Ribosome-binding factor A, here from Bacilli, is a bacterial protein that helps the small ribosomal subunit mature. The site considered here spans an N-terminal helix, neighbouring strands and loops, and a helix near the C-terminus.

Target sequence: MAQQNFRVGRLEQEIQRSVNDILLKRIRDPRVEGVTVTGVEVTGDLQQATIFYSVLSELASVNQKAADGLDAAKGLIRKEVGARLNIYKTPELFFKKDDSVLYGNKIDDLIRQLHADDKPMHEQENQN

The starting design is a helical minibinder of 63 residues: QSEAERVYKRAIRALKEAEESPDIEDANELEELAEKFRKSDPELSKFLWIVAYYIKRVIKRRQ

A model of the two together, with the target as the first chain:
């Protein structure tokens, strides 16, 4: 089982990297824009992968649309994962929102500050 | 951790620079760091993935 645990960890890393890239480059559905994979858990038998994701928004409607968009794209994402990783049997994918992200609000705040048009009045940092 | 703090500040700097001068090498570096901390500091790892993705998204929107 120790060897199985190492394979699971490697697979989790590869799935996380691959799904993030697929979401950026292959999925055109605007509902998944801003969705980032923050973690992957693969079962010991390698048949199921839970993909935890974060959305850069606190709005409930945006989060629901992200969930709907991921569900709609699940088949395509699974197919692309299998092709990229060249694995005999691709795990079934399950998407769950990652509600434990401590940095989420800070990222939203920083991005909002970067977009402010009158930033000298709202910025506490040094400006160029 | 002291290393964790340095990596966090590195990511914040890259995030702040992304709107004016997004750099794919920054995003790639942050992803490698995210994998490094995946087990030891999962919250930092999640933050790094989000920042790296944001940088890549900014780059894509400008194409």
């Amino acid at each position: 089982m120790a060897q199985q645990n190492f394979r699971v960890g490697r697979l989790e890393q590869e799935i996380q990297r691959s799904v993030n890239d697929i979401l950026l480059k292959r999925i055109r559905d605007p509902r998944v824009e801003g969705v980032t994979v923050t973690g992957v858990e693969v079962t010991g038998d390698l048949q199921q992968a839970t993909i935890f994701y974060s959305v850069l928004s606190e709005l409930a409607s945006v989060n629901q649309k992200a969930a709907d968009g991921l569900d709609a794209a699940k088949g395509l994402i699974r197919k692309e994962v299998g092709a990229r990783l060249n694995i005999y049997k691709t795990p079934e994918l399950f998407f769950k929102k990652d509600d434990s992200v401590l940095y989420g609000n800070k990222i939203d705040d920083l991005i909002r500050q970067l977009h402010a048009d009158d930033k000298p009045m709202h910025e506490q940092e040094n400006q160029n | 951790q002291s290393e964790a703090e340095r990596v966090y500040k590195r990511a914040i700097r890259a995030l702040k620079e992304a709107e004016e001068s997004p750099d794919i090498e920054d995003a790639n570096e942050l992803e490698e760091l995210a994998e490094k901390f995946r087990k030891s500091d999962p919250e930092l790892s999640k933050f790094l993935w989000i920042v790296a993705y944001y940088i890549k998204r900014v780059i894509k929107r400008r194409q």

All structures and binding changes below are computed predictions, not laboratory measurements. Each variant is made from the current lead, the best design so far, and compared with it. Residues belong to the binder unless identified as the target's.

## Variant 1: Lys46Asn

Lys46, in helix 3, lies against target Thr38 and forms a salt bridge with target Asp98. With asparagine here, the design is predicted to bind much more weakly. It can no longer be placed reliably on the target, perhaps because a short, neutral amide cannot replace the charge pair.

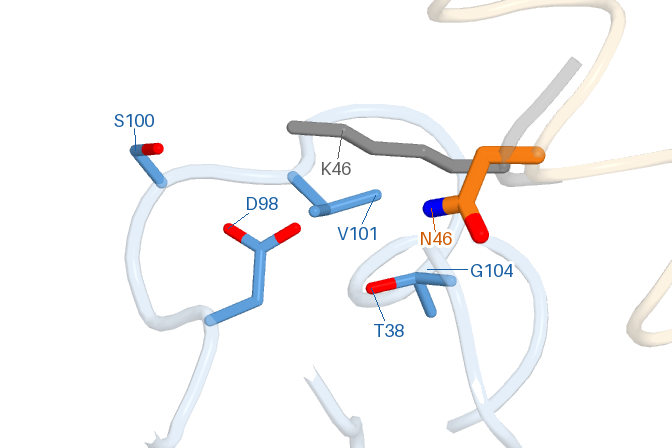
Lys46Asn near target Thr38 and Asp98, with the old side chain in gray, the new one in orange and target residues in blue. Only one of the repeated predictions is pictured each time, with dashes for its possible hydrogen bonds; the discussion ignores those that don't recur across predictions.

## Variant 2: Lys16Tyr, Leu44Tyr, Ile50Met, Arg57Glu

Lys16 meets target Leu114, Arg57 meets target Glu33, and Ile50 nestles among target Thr36, Thr38, Leu56 and Ile107; Leu44 has no consistent partner. This is a much poorer predicted binder, with no dependable binding geometry. Disturbing the fit at position 50 is one possible cause, but the four substitutions cannot be separated.

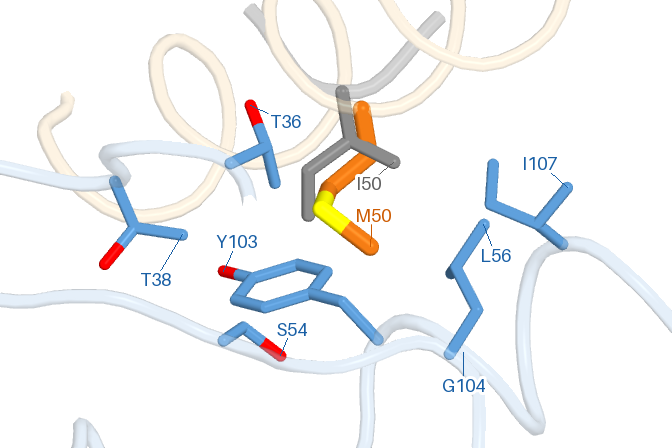
Ile50Met among target Thr36, Thr38, Leu56 and Ile107.

## Variant 3: Tyr53Trp

Tyr53, in helix 3, rests against target Leu24, Val35 and Thr36. The variant is predicted to bind about as tightly, so the starting design stays. Tryptophan trades target Leu24 for target Gly34 and Leu56, suggesting room for a larger ring but no net reward.

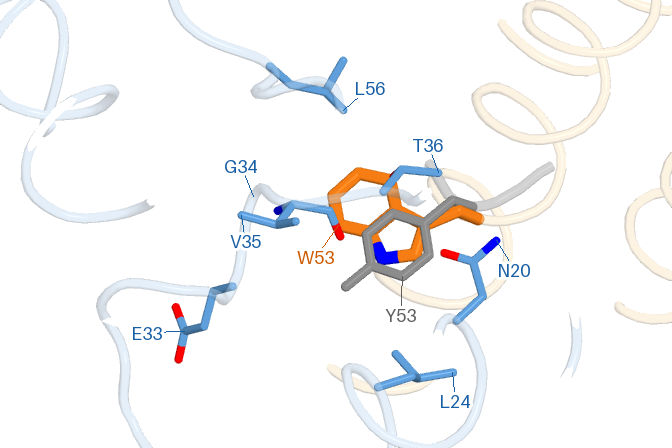
Tyr53Trp beside target Leu24, Gly34, Val35, Thr36 and Leu56.

## Variant 4: Lys46Arg

Arginine replaces the lysine that contacts target Thr38 and Asp98. The result is a poorer predicted binder. The salt bridge survives, but close packing with target Asp98 is lost, and Lys56 leaves target Leu24. Shape may therefore matter alongside charge.

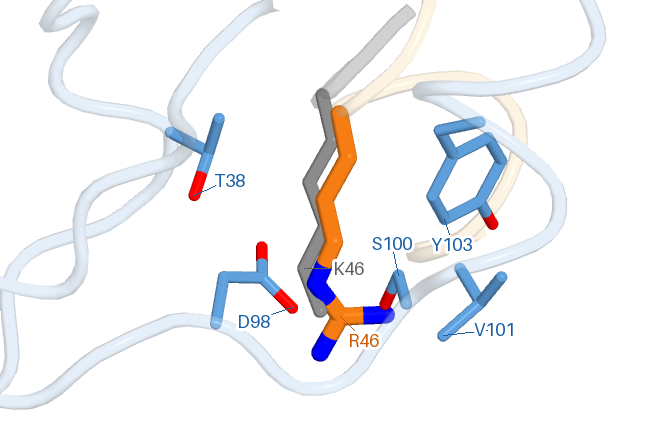
Lys46Arg near target Thr38, Asp98 and Tyr103.

## Variant 5: Ile12Lys, Glu35Ile, Glu43Gly, Tyr54His

Ile12 contacts target Leu110, Glu35 pairs with target Arg17, Glu43 grazes target Ser100 and Tyr103, and Tyr54 meets target Ile111. The variant is predicted to bind much more tightly and becomes the current lead, carrying all four substitutions forward.

Of the new residues, only Ile35 holds a contact, with target Gln13. The unchanged Arg57, however, now lies against target Gly34 and hydrogen-bonds to target Thr36 and the backbone of target Val35. The benefit may be indirect, through better seating of helix 3, and no single substitution can be credited.

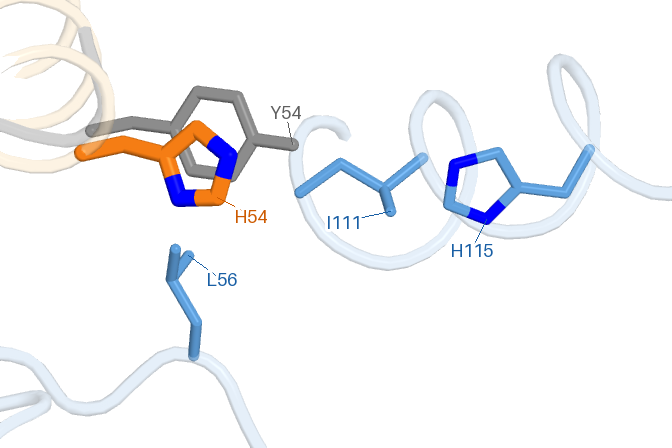
Tyr54His with target Leu56, Ile111 and His115.

## Variant 6: Tyr8Ala, Leu44Glu, Tyr53Phe, Arg61Glu

In the current lead, Tyr53 contacts target Asn20 and Leu24, and Arg61 brushes target Glu33; Tyr8 and Leu44 lack regular partners. Together the substitutions give a much poorer predicted binder. Phe53 keeps the ring's contacts, but Glu61 sits near the like charge of target Glu33, and Ile50, Lys56 and Arg57 all lose some packing. Repulsion may contribute, as may the loss of hydrophobic side chains that support the binder's fold.

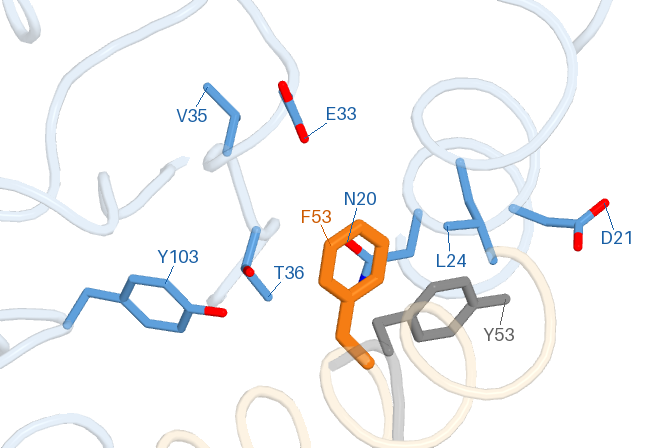
Tyr53Phe near target Asn20, Leu24 and Thr36.

## Variant 7: Lys46Ser

Lys46 now hydrogen-bonds to target Ser100 as well as engaging target Thr38 and Asp98. The serine variant is predicted to bind far more weakly. Serine reaches the same partners, but a hydrogen bond replaces the salt bridge, and the binder shifts, drawing Tyr53 and Lys56 off target Leu24. As with asparagine, a short polar group seems an inadequate substitute for a long, charged one.

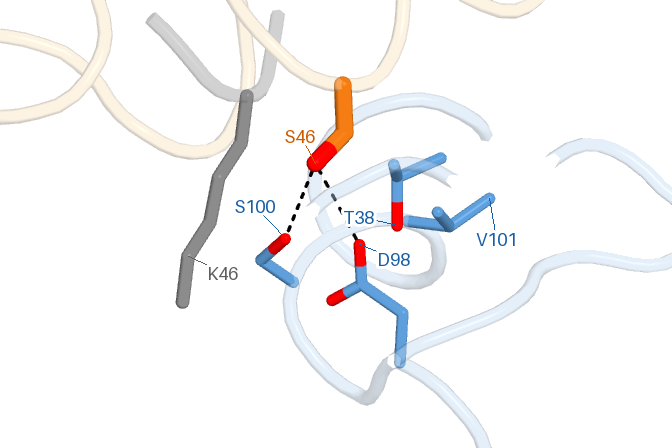
Lys46Ser beside target Thr38, Asp98 and Ser100.

## Variant 8: Arg38Phe

Arg38, in helix 2, forms a salt bridge with target Glu12. Phenylalanine makes the design a much poorer predicted binder, and its placement becomes uncertain. A nonpolar ring probably offers little to this polar patch.

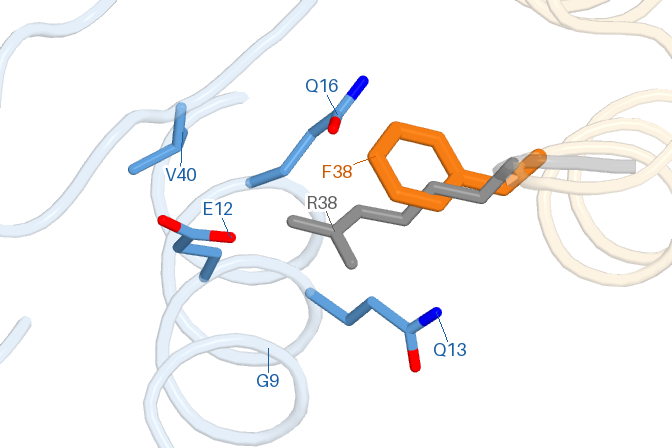
Arg38Phe near target Glu12, Gln13 and Gln16.

## Variant 9: Lys12Leu, Gly43Leu, Val51Tyr, Tyr53Trp

Of these four residues, only Tyr53 consistently touches the target, at its Asn20 and Leu24. The combination is predicted to bind more weakly. Leu12 reaches target Ile111, Tyr51 reaches target Ile107, and Trp53 adds target Asp21, while the binder changes position. The added bulk may force a less favorable fit, though the contacts alone do not explain the decline.

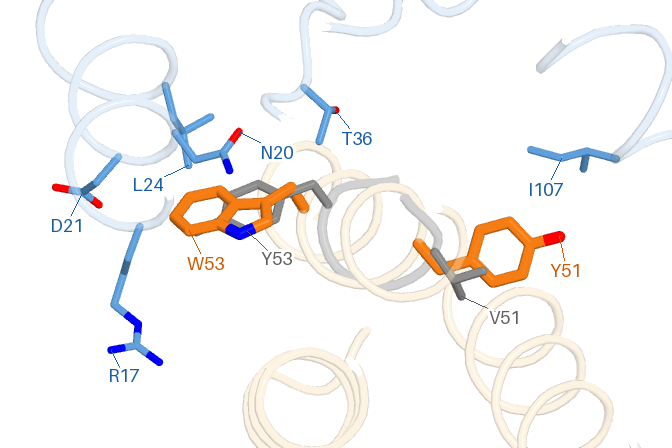
Tyr53Trp and Val51Tyr with target Asn20, Asp21, Leu24 and Ile107.

## Variant 10: Gly43Glu, Phe47Leu, Tyr53Asn, Lys56Leu

Along helix 3, Gly43 has no lasting contact, Phe47 meets target Ile107, Tyr53 meets target Asn20 and Leu24, and Lys56 shares that leucine. A poorer predicted binder results. Both new leucines keep their predecessors' partners, and Asn53 hydrogen-bonds to target Asn20. Losing the ring's contact with target Leu24, along with Arg57's hydrogen bonds, may outweigh that gain.

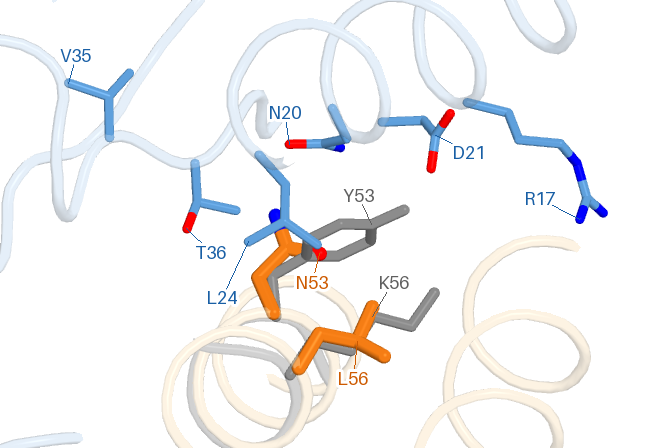
Tyr53Asn and Lys56Leu near target Asn20, Leu24 and Thr36.

## Variant 11: Leu15Phe

Leu15, in helix 1, only just reaches target Leu110. With phenylalanine, the design is predicted to bind more tightly, and it becomes the current lead. The ring contacts target Leu56, Leu110, Gln113 and Leu114. This lone substitution probably helps by covering a leucine-rich surface that the smaller side chain leaves mostly untouched.

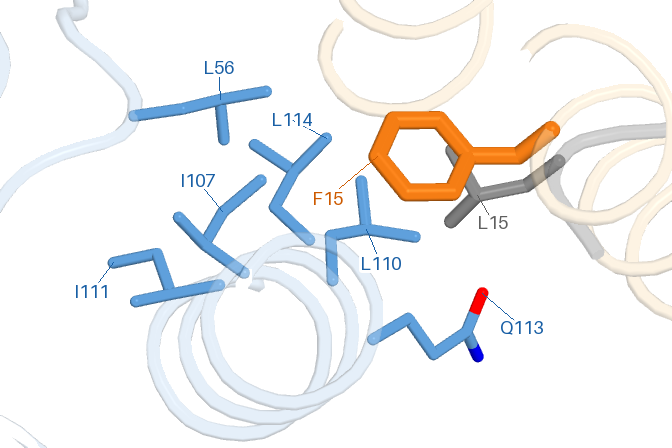
Leu15Phe among target Leu56, Leu110, Gln113 and Leu114.

## Variant 12: Lys16Asn, Ile35Trp, Trp49Glu, Ile50Thr

Lys16 and Ile35 make only glancing contacts. Trp49 lies across target Gln16, Arg17 and Asn20, and Ile50 sits among target Thr36, Thr38, Ser54, Leu56 and Ile107. This variant is predicted to bind much more weakly, and no trustworthy arrangement of the complex emerges. Making two well-packed residues polar is a plausible cause, although neither change is isolated.

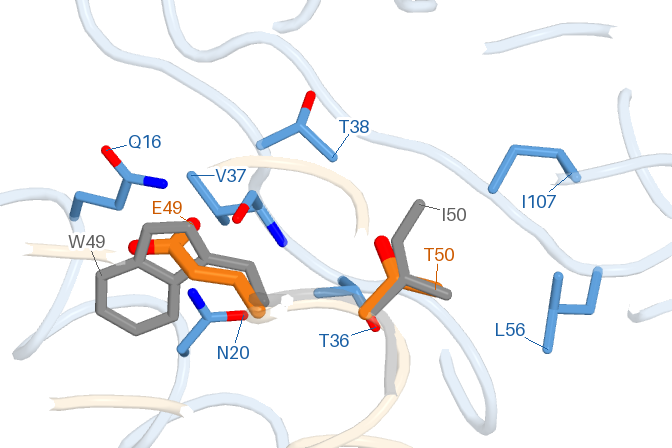
Ile50Thr and Trp49Glu, overlaid on the current lead's pose, with target Gln16, Asn20, Thr36, Thr38 and Ile107.

## Variant 13: Ile50Arg

Here Ile50 alone changes, in its niche between the target's strands and target Ile107. The design is a far poorer predicted binder. Arginine hydrogen-bonds to target Ser54 and keeps target Leu56, but gives up target Thr36, Thr38 and Ile107; Phe15 also loses contacts. The niche apparently suits a compact hydrophobic group better than a long, charged one.

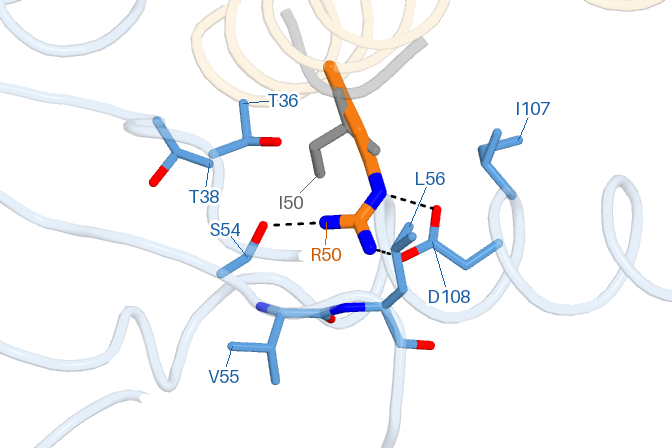
Ile50Arg among target Thr36, Thr38, Ser54, Leu56 and Ile107.

## Variant 14: Glu31Asp, Ile35Met, Arg38Lys, Arg57Pro

Glu31 and Arg38 form salt bridges with target Arg17 and Glu12, respectively. Ile35 skims target Gln13 and Arg17, while Arg57 hydrogen-bonds to target Val35 and Thr36. With all four replaced, the design is predicted to bind far more weakly.

Both salt bridges disappear even though the charges are conserved, possibly because the new side chains have less reach. Glu32 also loses its bridge to target Arg17. Proline cannot donate arginine's hydrogen bonds and may distort helix 3. Any of these losses could contribute.

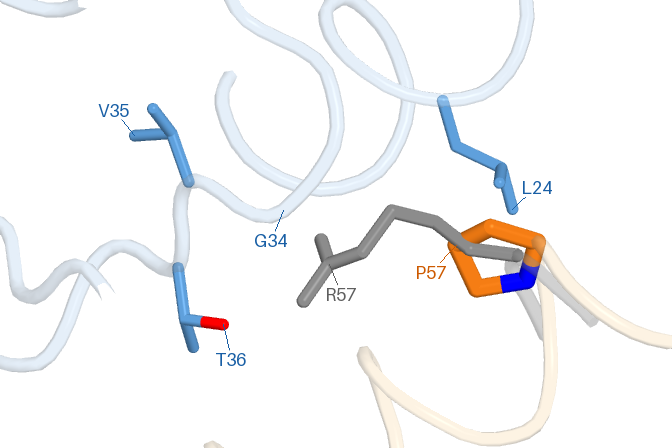
Arg57Pro beside target Leu24, Gly34, Val35 and Thr36.

## Variant 15: Ile24Glu, Glu31Gln, Lys46Arg, Phe47Leu

Ile24 has no persistent partner, Glu31 pairs with target Arg17, Lys46 pairs with target Asp98, and Phe47 now meets target Lys106 and Leu110. The variant is about as good a predicted binder, and the current lead stays. Gln31 loses its salt bridge, Arg46 keeps its own, Leu47 retains target Leu110, and Tyr53 gains a hydrogen bond to target Asp21. Since Lys46Arg alone is unfavorable in the starting design, its cost may depend on context or be offset here.

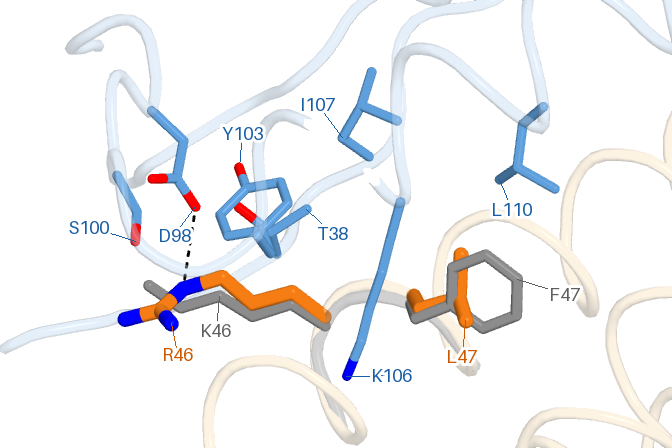
Lys46Arg and Phe47Leu with target Thr38, Asp98, Tyr103, Lys106 and Leu110.

## Variant 16: Ile35Met

Ile35, in helix 2, makes light contact with target Gln13 and Arg17. The methionine variant is predicted to bind about as tightly and is not carried forward. It settles more closely against both residues, but nonpolar contact with these flexible polar side chains seems to add little.

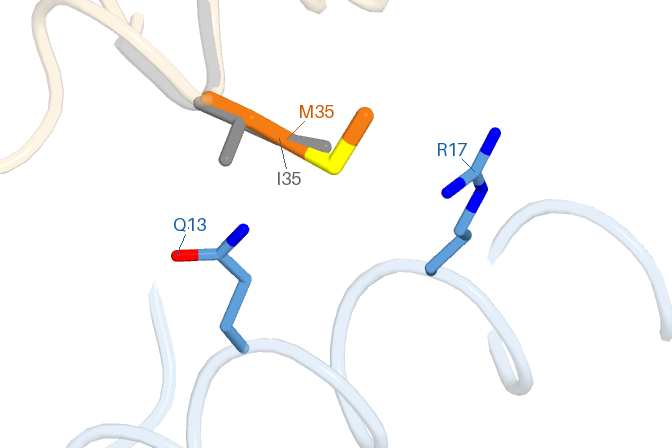
Ile35Met beside target Gln13 and Arg17.

## The final design and the target's preferences

The best design overall is variant 11: QSEAERVYKRAKRAFKEAEESPDIEDANELEELAIKFRKSDPGLSKFLWIVAYHIKRVIKRRQ

It carries Ile12Lys, Leu15Phe, Glu35Ile, Glu43Gly and Tyr54His. Its interface is modelled with confidence, and it is predicted to bind much more tightly than the starting design.

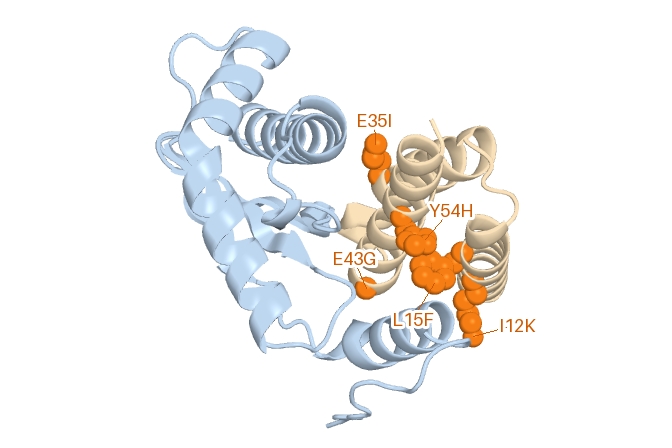
The final complex, with the target in pale blue, the binder in pale orange and side chains that differ from the start as orange spheres.

The predictions favor a hydrophobic centre bordered by well-placed charges. At the centre, a compact isoleucine at position 50 fits against the target's strands, and phenylalanine at 15 covers target Leu110 and Leu114. Aromatic residues at 49 and 53 lie along the target's N-terminal helix, with tryptophan tolerated at 53 in the starting design.

Around this centre, single substitutions support lysine at 46, facing target Asp98, and arginine at 38, facing target Glu12. Arg57's hydrogen bonds to target Val35 and Thr36 also look valuable, although the evidence, as for Trp49, comes from combined substitutions. Glu31 and Glu32 pair with target Arg17, and Lys12 pairs with target Asp109 in the final model. There is some latitude at 31, where glutamine is tolerated in one combination, and at 35, which accepts isoleucine or methionine.

The predictions argue against short, neutral residues at 46, a nonpolar ring at 38 and a long, charged residue at 50. More tentatively, they discourage proline or glutamate at 57, an acidic residue near target Glu33, and added bulk that moves the binder out of position.